Side-chain swaps in a nanobody against a MerR family regulator

Our target is a MerR family transcriptional regulator from Pseudomonadota.

Target sequence: MQTDITLSFEEIVRIGQCRREWLLELIEEDIISIEGRPEQAQFSGFQLARVRRAARISRDFDAGIPALGLIMRLLDEVEELRKPRPQADAAETV

Starting nanobody, numbered sequentially along the chain: QWQLVESGGGLVQAGGSLRLSCTASGFTNDPIVMGWYRQTAGNEREWVAFIFIDGTTAYADSVEGRFTISRDNAKNTVYLQMNSLKPEDTAVYYCAALRLDLVTGKINVYWGQGTPVTVSS

Predicted starting complex, target first:
Amino acid sequence: MQTDITLSFEEIVRIGQCRREWLLELIEEDIISIEGRPEQAQFSGFQLARVRRAARISRDFDAGIPALGLIMRLLDEVEELRKPRPQADAAETV
Amino acid sequence: QWQLVESGGGLVQAGGSLRLSCTASGFTNDPIVMGWYRQTAGNEREWVAFIFIDGTTAYADSVEGRFTISRDNAKNTVYLQMNSLKPEDTAVYYCAALRLDLVTGKINVYWGQGTPVTVSS
């Protein structure tokens, strides 16, 4: 999913194959950060990917929403350490 | 190549204590979280306790105050100290770990083989 598109709450629920109430809990616990009300929020492709990751962890390693939130934060920190240097080699003419 | 090996289970009378151990081997980077689940016959696995890579701990309501999870980094071992045991704590206890593979970026979950705990009344 590319970052140049935006998704509605309903599209996230449909594409992310999750329950509406569960997604609201992710938002309430700030696992998924939005501005304004969920019904009017615009979601990026990165937020969709984050929802899908959270859903997978919840199914494979179930421990409730607070633990999921901590897992997601720690994954973010470790992922930052894994990332390659900024994409300085964006010159793809070859 | 990654292994989780549990030990320390057994038979104990109600009110007694046991200490479970889970030794991790083959990991190139520490798991994000390690912990314990338990399962009784005919039921789904129930979460018991986690210890996170930053040292934070979390417990299920049914065990909070009686169980303590800890980690010995020198031995790559996570412990579950189980005090004031009740017959309801009878189960097979499984060690589990969630790890981010730094090469592929994939999240993997690992399970031990389980160690049985029986609490007699």
């Amino acid at each position: 999913m590319q970052t140049d598109i935006t998704l509605s709450f309903e599209e996230i629920v449909r594409i992310g194959q999750c329950r509406r109430e569960w997604l609201l809990e992710l938002i309430e616990e700030d696992i998924i950060s939005i501005e304004g009300r969920p019904e009017q929020a615009q979601f990026s492709g990165f937020q969709l990917a984050r929802v899908r990751r959270a859903a997978r962890i919840s199914r494979d390693f179930d421990a409730g929403i607070p633990a999921l939130g901590l897992i997601m934060r720690l994954l973010d920190e470790v992922e930052e350490l894994r990332k390659p240097r900024p994409q300085a080699d964006a010159a793809e003419t070859v | 190549q990654w292994q989780l090996v549990e030990s320390g289970g057994g038979l104990v009378q109600a009110g007694g204590s046991l200490r479970l151990s889970c030794t991790a081997s083959g990991f190139t980077n520490d798991p994000i979280v390690m912990g314990w689940y338990r399962q009784t016959a005919g039921n789904e696995r129930e979460w018991v306790a986690f210890i996170f890579i930053d040292g934070t701990t979390a417990y299920a309501d049914s065990v909070e105050g009686r169980f303590t999870i800890s980690r010995d980094n020198a031995k790559n071992t996570v412990y579950l100290q189980m005090n004031s045991l009740k017959p309801e704590d009878t189960a097979v206890y499984y060690c589990a770990a969630l790890r981010l593979d730094l090469v592929t970026g994939k999240i993997n979950v690992y399970w031990g083989q389980g160690t049985p705990v029986t609490v007699s009344s």

All structures and binding effects here are computed predictions, and experiments might tell a different story.

We begin with Val33→Ser in the nanobody's CDR1, and computed binding goes down sharply. Valine rests against the target's Phe61 and Ile71, whereas the serine variant cannot be placed reliably on the target. A small hydroxyl side chain is probably a poor partner for two such oily residues. The starting design remains the template, the best design so far, on which we make each swap.

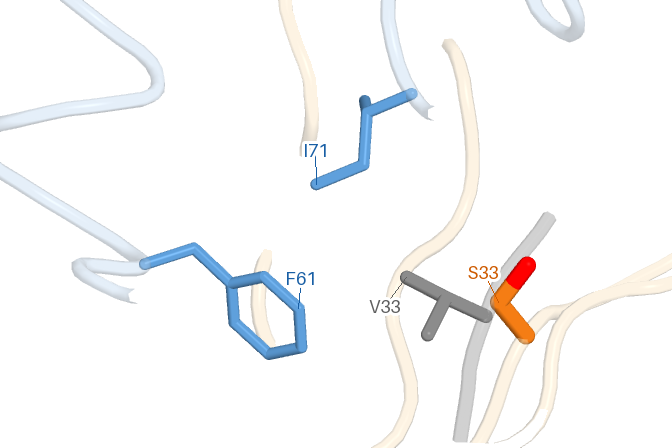
Val33→Ser laid onto the template's pose, with the old side chain in gray, the new one in orange, and target residues Phe61 and Ile71 in blue. Dashes in these pictures mark polar contacts in a single prediction; the discussion ignores those that don't recur across predictions.

Next comes Ile107→Val in CDR3, which scores above the template. Isoleucine touches the target's Arg53, Ile57 and Leu75, and its backbone hydrogen-bonds to Arg56. Valine, one carbon shorter, keeps all of this except the Arg53 contact. The contacts offer no clear reason for the gain, though the smaller branch may fit more easily. We carry Val107 forward.

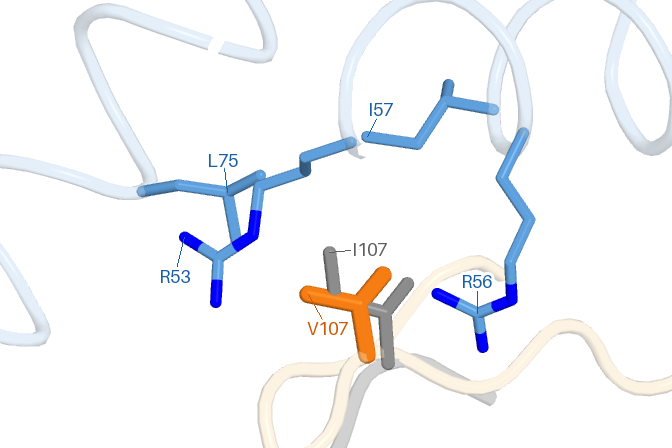
Ile107→Val beside the target's Arg53, Arg56, Ile57 and Leu75.

At the same position, Val107→Lys is predicted to destabilize the complex severely. No dependable binding arrangement emerges. Lysine would bring a long, positively charged chain to the target's nonpolar Ile57 and Leu75, near Arg53 and Arg56, so both size and charge may count against it. Valine stays.

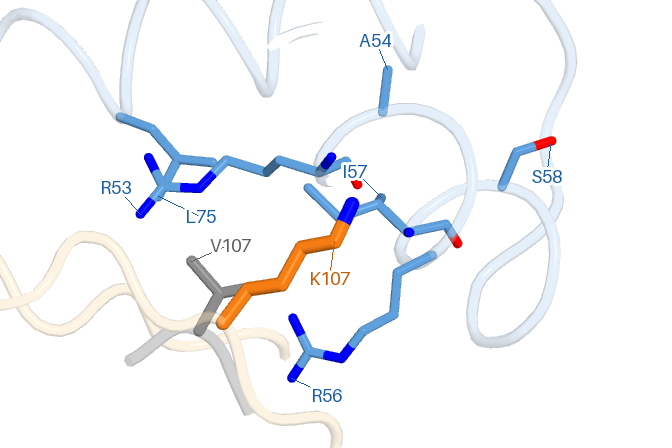
Val107→Lys laid onto the template's pose, among target residues including Arg53, Arg56, Ile57 and Leu75.

Now we pair Asp30→Gly in CDR1 with Leu102→Arg in CDR3, and the variant scores far below the template. Asp30 has no lasting contact with the target, while Leu102 lies against the target's Arg82 and makes a backbone hydrogen bond to it. After the swaps, the nanobody's placement is uncertain. The arginines might repel each other, or glycine might loosen CDR1, but we cannot separate the two. Neither is kept.

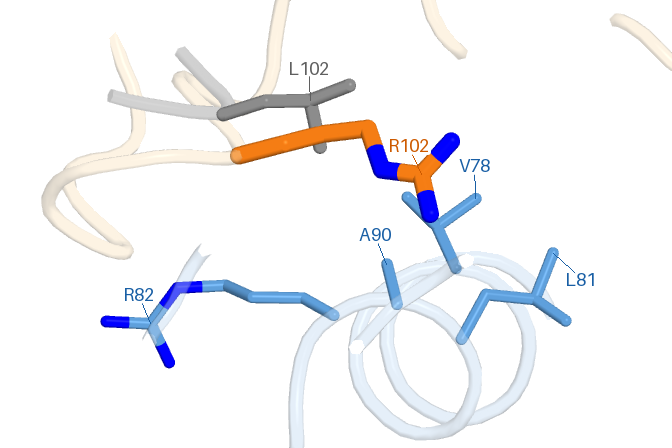
Leu102→Arg with the target's Val78, Leu81, Arg82 and Ala90.

With Met34→Val in CDR1, computed binding goes up. Methionine makes no steady contact and valine only grazes the target's Phe61, so the effect is probably indirect. Elsewhere, the nanobody's Tyr37 trades a hydrogen bond to the backbone of target Asp62 for packing against that residue. Nanobody Val109 meets target Asp60, and nanobody Trp111 hydrogen-bonds to the Asp60 backbone, while nanobody Trp47 and Phe50 let go of target Ala63. Val34 joins the template.

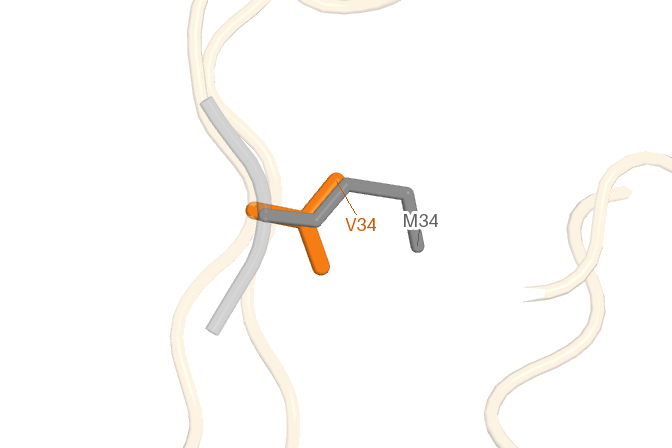
Met34→Val, with no target residue near enough to be drawn.

Our next step, Ile32→Val in CDR1, scores about level with the template. Isoleucine reaches the target's Ile71, Leu74, Leu75 and Val78, and valine reaches only the leucines. The nanobody's Leu98 picks up a contact with target Leu75, which may offset the loss. We keep Ile32.

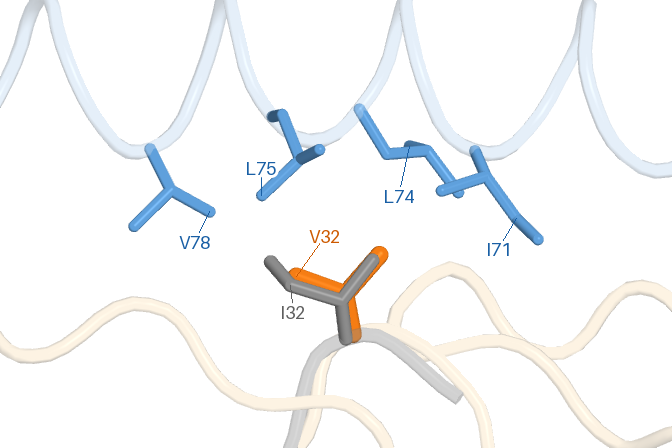
Ile32→Val facing the target's Ile71, Leu74, Leu75 and Val78.

Moving to CDR2, Phe50→His leaves computed binding essentially unchanged. Phenylalanine touches the target's Phe61 and Ala67, and histidine retains only Phe61. A smaller, more polar ring seems sufficient here, but it brings no advantage, so Phe50 stays.

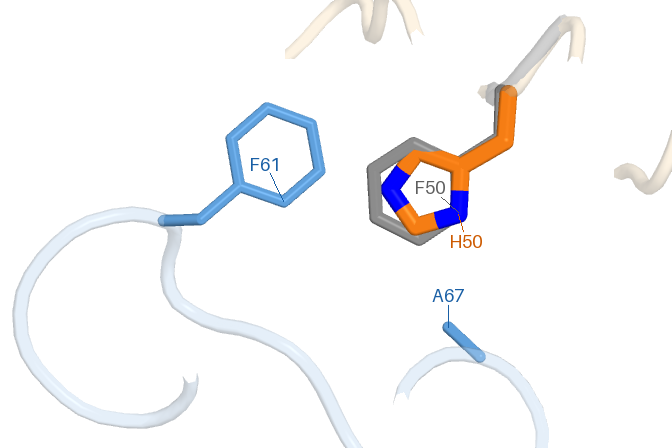
Phe50→His next to the target's Phe61 and Ala67.

Then we make Val103→Gly and Lys106→Glu together in CDR3, and the result is expected to bind about as well as the template. Position 103 only brushes the target's Arg82 before and after, and position 106 has no stable partner with either charge. Both probably lie too far toward the edge to matter much. The template is unchanged.

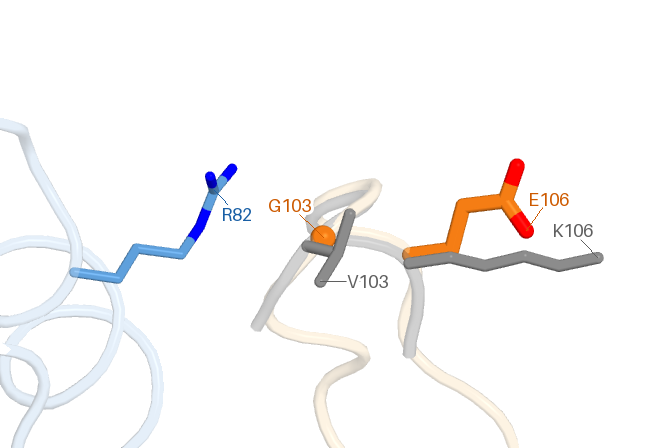
Val103→Gly and Lys106→Glu, shown with the target's Arg82.

Leu100→Asp, also in CDR3, is predicted to destabilize the complex. Leucine lies along a target helix at Leu75, Val78 and Glu79. Aspartate holds on to just Leu75 and forms a salt bridge with target Arg82, while the nanobody's Leu102 loses its backbone hydrogen bond to that arginine. The new charge pair apparently does not repay what is lost, and we retain leucine.

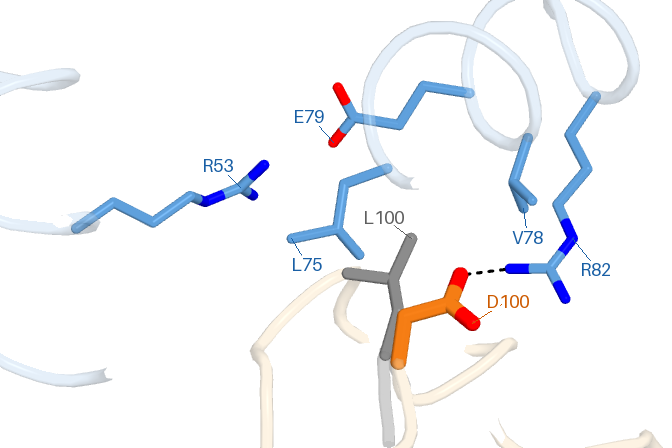
Leu100→Asp among target residues including Leu75, Val78, Glu79 and Arg82.

Back in CDR1, we combine Ile32→Val with Gly35→Trp, and computed binding falls steeply. In the template, Ile32 covers nonpolar helix residues and Gly35 just reaches the target's Phe61, but the variant has no trustworthy pose. Since Val32 alone makes little difference, suspicion falls on tryptophan, whose large ring may find no room where glycine sits. We drop both swaps.

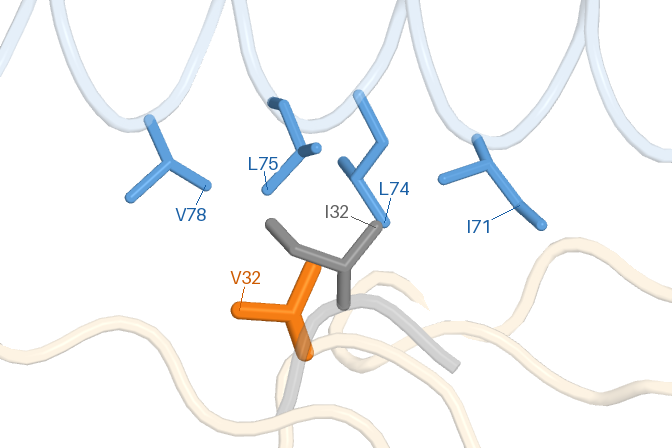
Ile32→Val with the target's Ile71, Leu74, Leu75 and Val78.

Ala97→Val in CDR3 is expected to give a weaker binder. Either residue makes only glancing contact with the target's Phe61, and the differences appear elsewhere. Nanobody Phe50 regains target Ala63, but nanobody Tyr37 stops packing against target Asp62, and nanobody Trp111 loses its hydrogen bond to target Asp60. The valine may be nudging its neighbours out of position, and it is not kept.

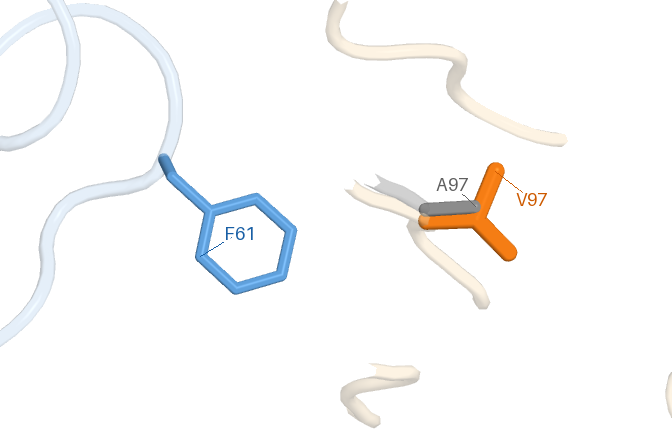
Ala97→Val near the target's Phe61.

Now take Asp54→Asn in CDR2 together with Ala97→Thr in CDR3, a pair predicted to stabilize the complex. Position 54 still leans on the target's Leu74, and position 97 still skims Phe61. Nanobody Ile32 loses its packing with target Ile71, as does nanobody Tyr37 with target Asp62, so the contacts do not explain the gain. Removing a charge beside a leucine could help, as could threonine's hydroxyl, but neither swap is tested alone. Both enter the template.

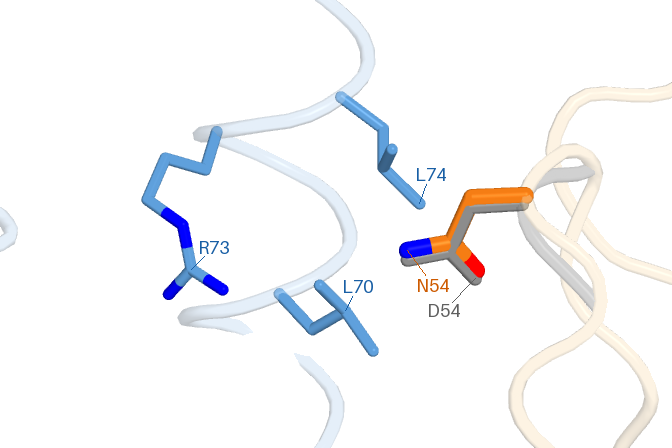
Asp54→Asn beside the target's Leu70, Arg73 and Leu74.

We return to CDR3 for Val107→Tyr, which scores far below this template. Valine here contacts the target's Arg53, Ile57 and Leu75, and tyrosine exchanges Leu75 for Arg56. Nanobody Leu98 also parts from target Ile71, and nanobody Gly105 loses its backbone hydrogen bond to Arg53. Taken with isoleucine and lysine, this suggests a site suited to a compact, nonpolar side chain. Val107 remains.

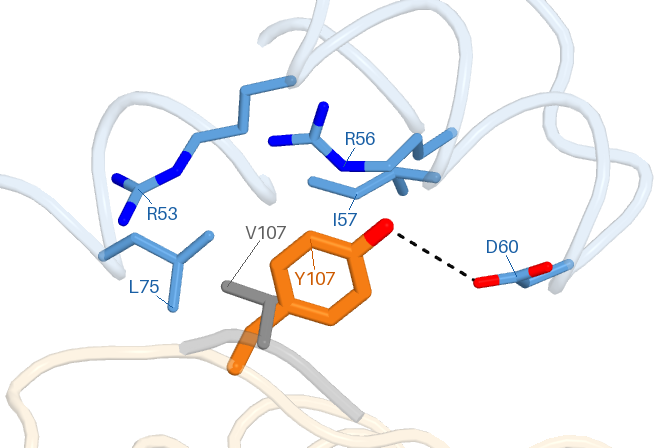
Val107→Tyr amid the target's Arg53, Arg56, Ile57, Asp60 and Leu75.

With Val33→Ile in CDR1, we get what is expected to be a much weaker binder. Isoleucine touches the same target residues, Phe61 and Ile71, and nanobody Tyr37 even adds packing against Phe61, so the contacts alone do not account for it. Recalling the serine variant, we might infer a snug nonpolar pocket where even one extra carbon causes strain. We stay with valine.

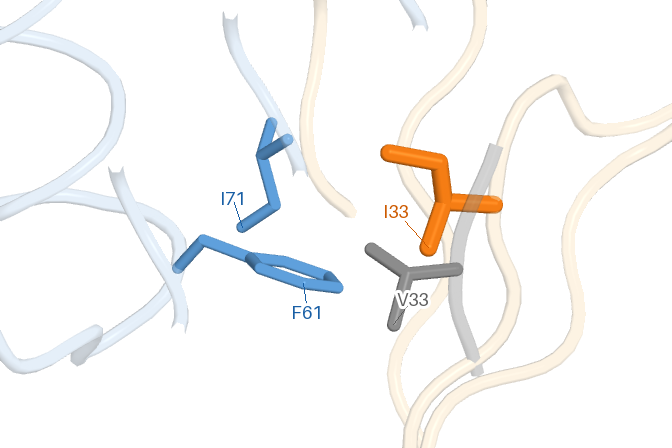
Val33→Ile against the target's Phe61 and Ile71.

Phe50→Glu in CDR2 plus Leu102→Asp in CDR3 sends computed binding far down. Glutamate hardly reaches the target's Phe61 and Ala67, where the ring made firm contact. Asp102 still lies against target Arg82 but lacks the backbone hydrogen bond, and the nanobody shifts on the target. A charge facing a nonpolar patch is plausibly costly, though either swap could be responsible. We keep neither.

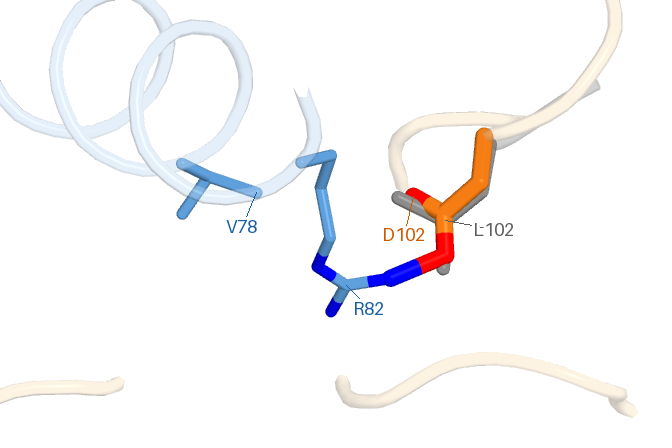
Leu102→Asp with the target's Val78 and Arg82.

Thr56→Val in CDR2 scores about the same as the template. The two side chains have similar shapes and both rest on the target's Leu70, which suggests that the hydroxyl matters little. Thr56 stays.

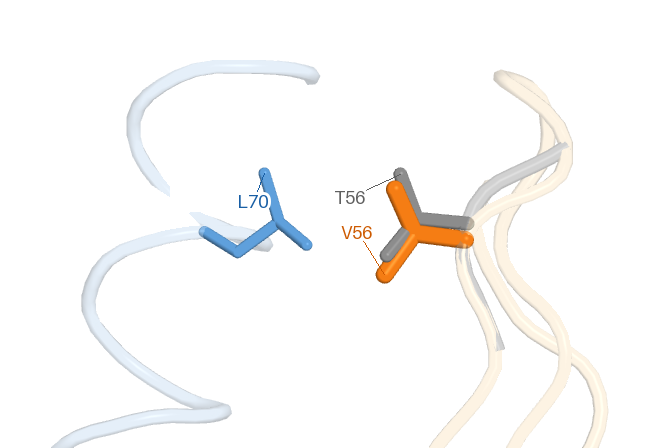
Thr56→Val beside the target's Leu70.

The best design of the series therefore carries Met34→Val, Asp54→Asn, Ala97→Thr and Ile107→Val. It scores far above the starting nanobody, and its interface is predicted with confidence.

Its sequence: QWQLVESGGGLVQAGGSLRLSCTASGFTNDPIVVGWYRQTAGNEREWVAFIFINGTTAYADSVEGRFTISRDNAKNTVYLQMNSLKPEDTAVYYCATLRLDLVTGKVNVYWGQGTPVTVSS

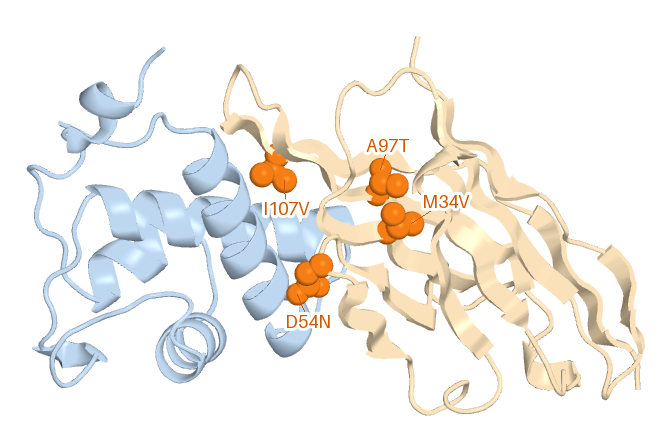
The whole final complex, with the target in pale blue, the nanobody in pale orange, and side chains that differ from the start as orange spheres.

So what does this target want from a binder? The predictions favor a closely fitted, mostly nonpolar surface against its helices. The nanobody's Val33, Phe50, Ala96, Leu98 and Val109 gather around target Phe61, whose backbone hydrogen-bonds to framework Tyr37. Nanobody Ile32, Phe52, Ile53 and Leu100 cover the target's stretch from Leu70 to Glu79, and the backbones of nanobody Leu102 and Gly105 hydrogen-bond to target Arg82 and Arg53, respectively.

Among the nanobody side chains tried, the predictions prefer valine at 33 and 107, leucine at 100, valine in the supporting position 34, and Asn54 with Thr97 as a pair. They accept either ring at 50, similar branched residues at 32 and 56, and the paired changes at 103 and 106. They disfavor serine at 33, extra bulk at 33, 107 and probably 35, and charges in place of the nonpolar side chains that meet the helices, even when a salt bridge forms.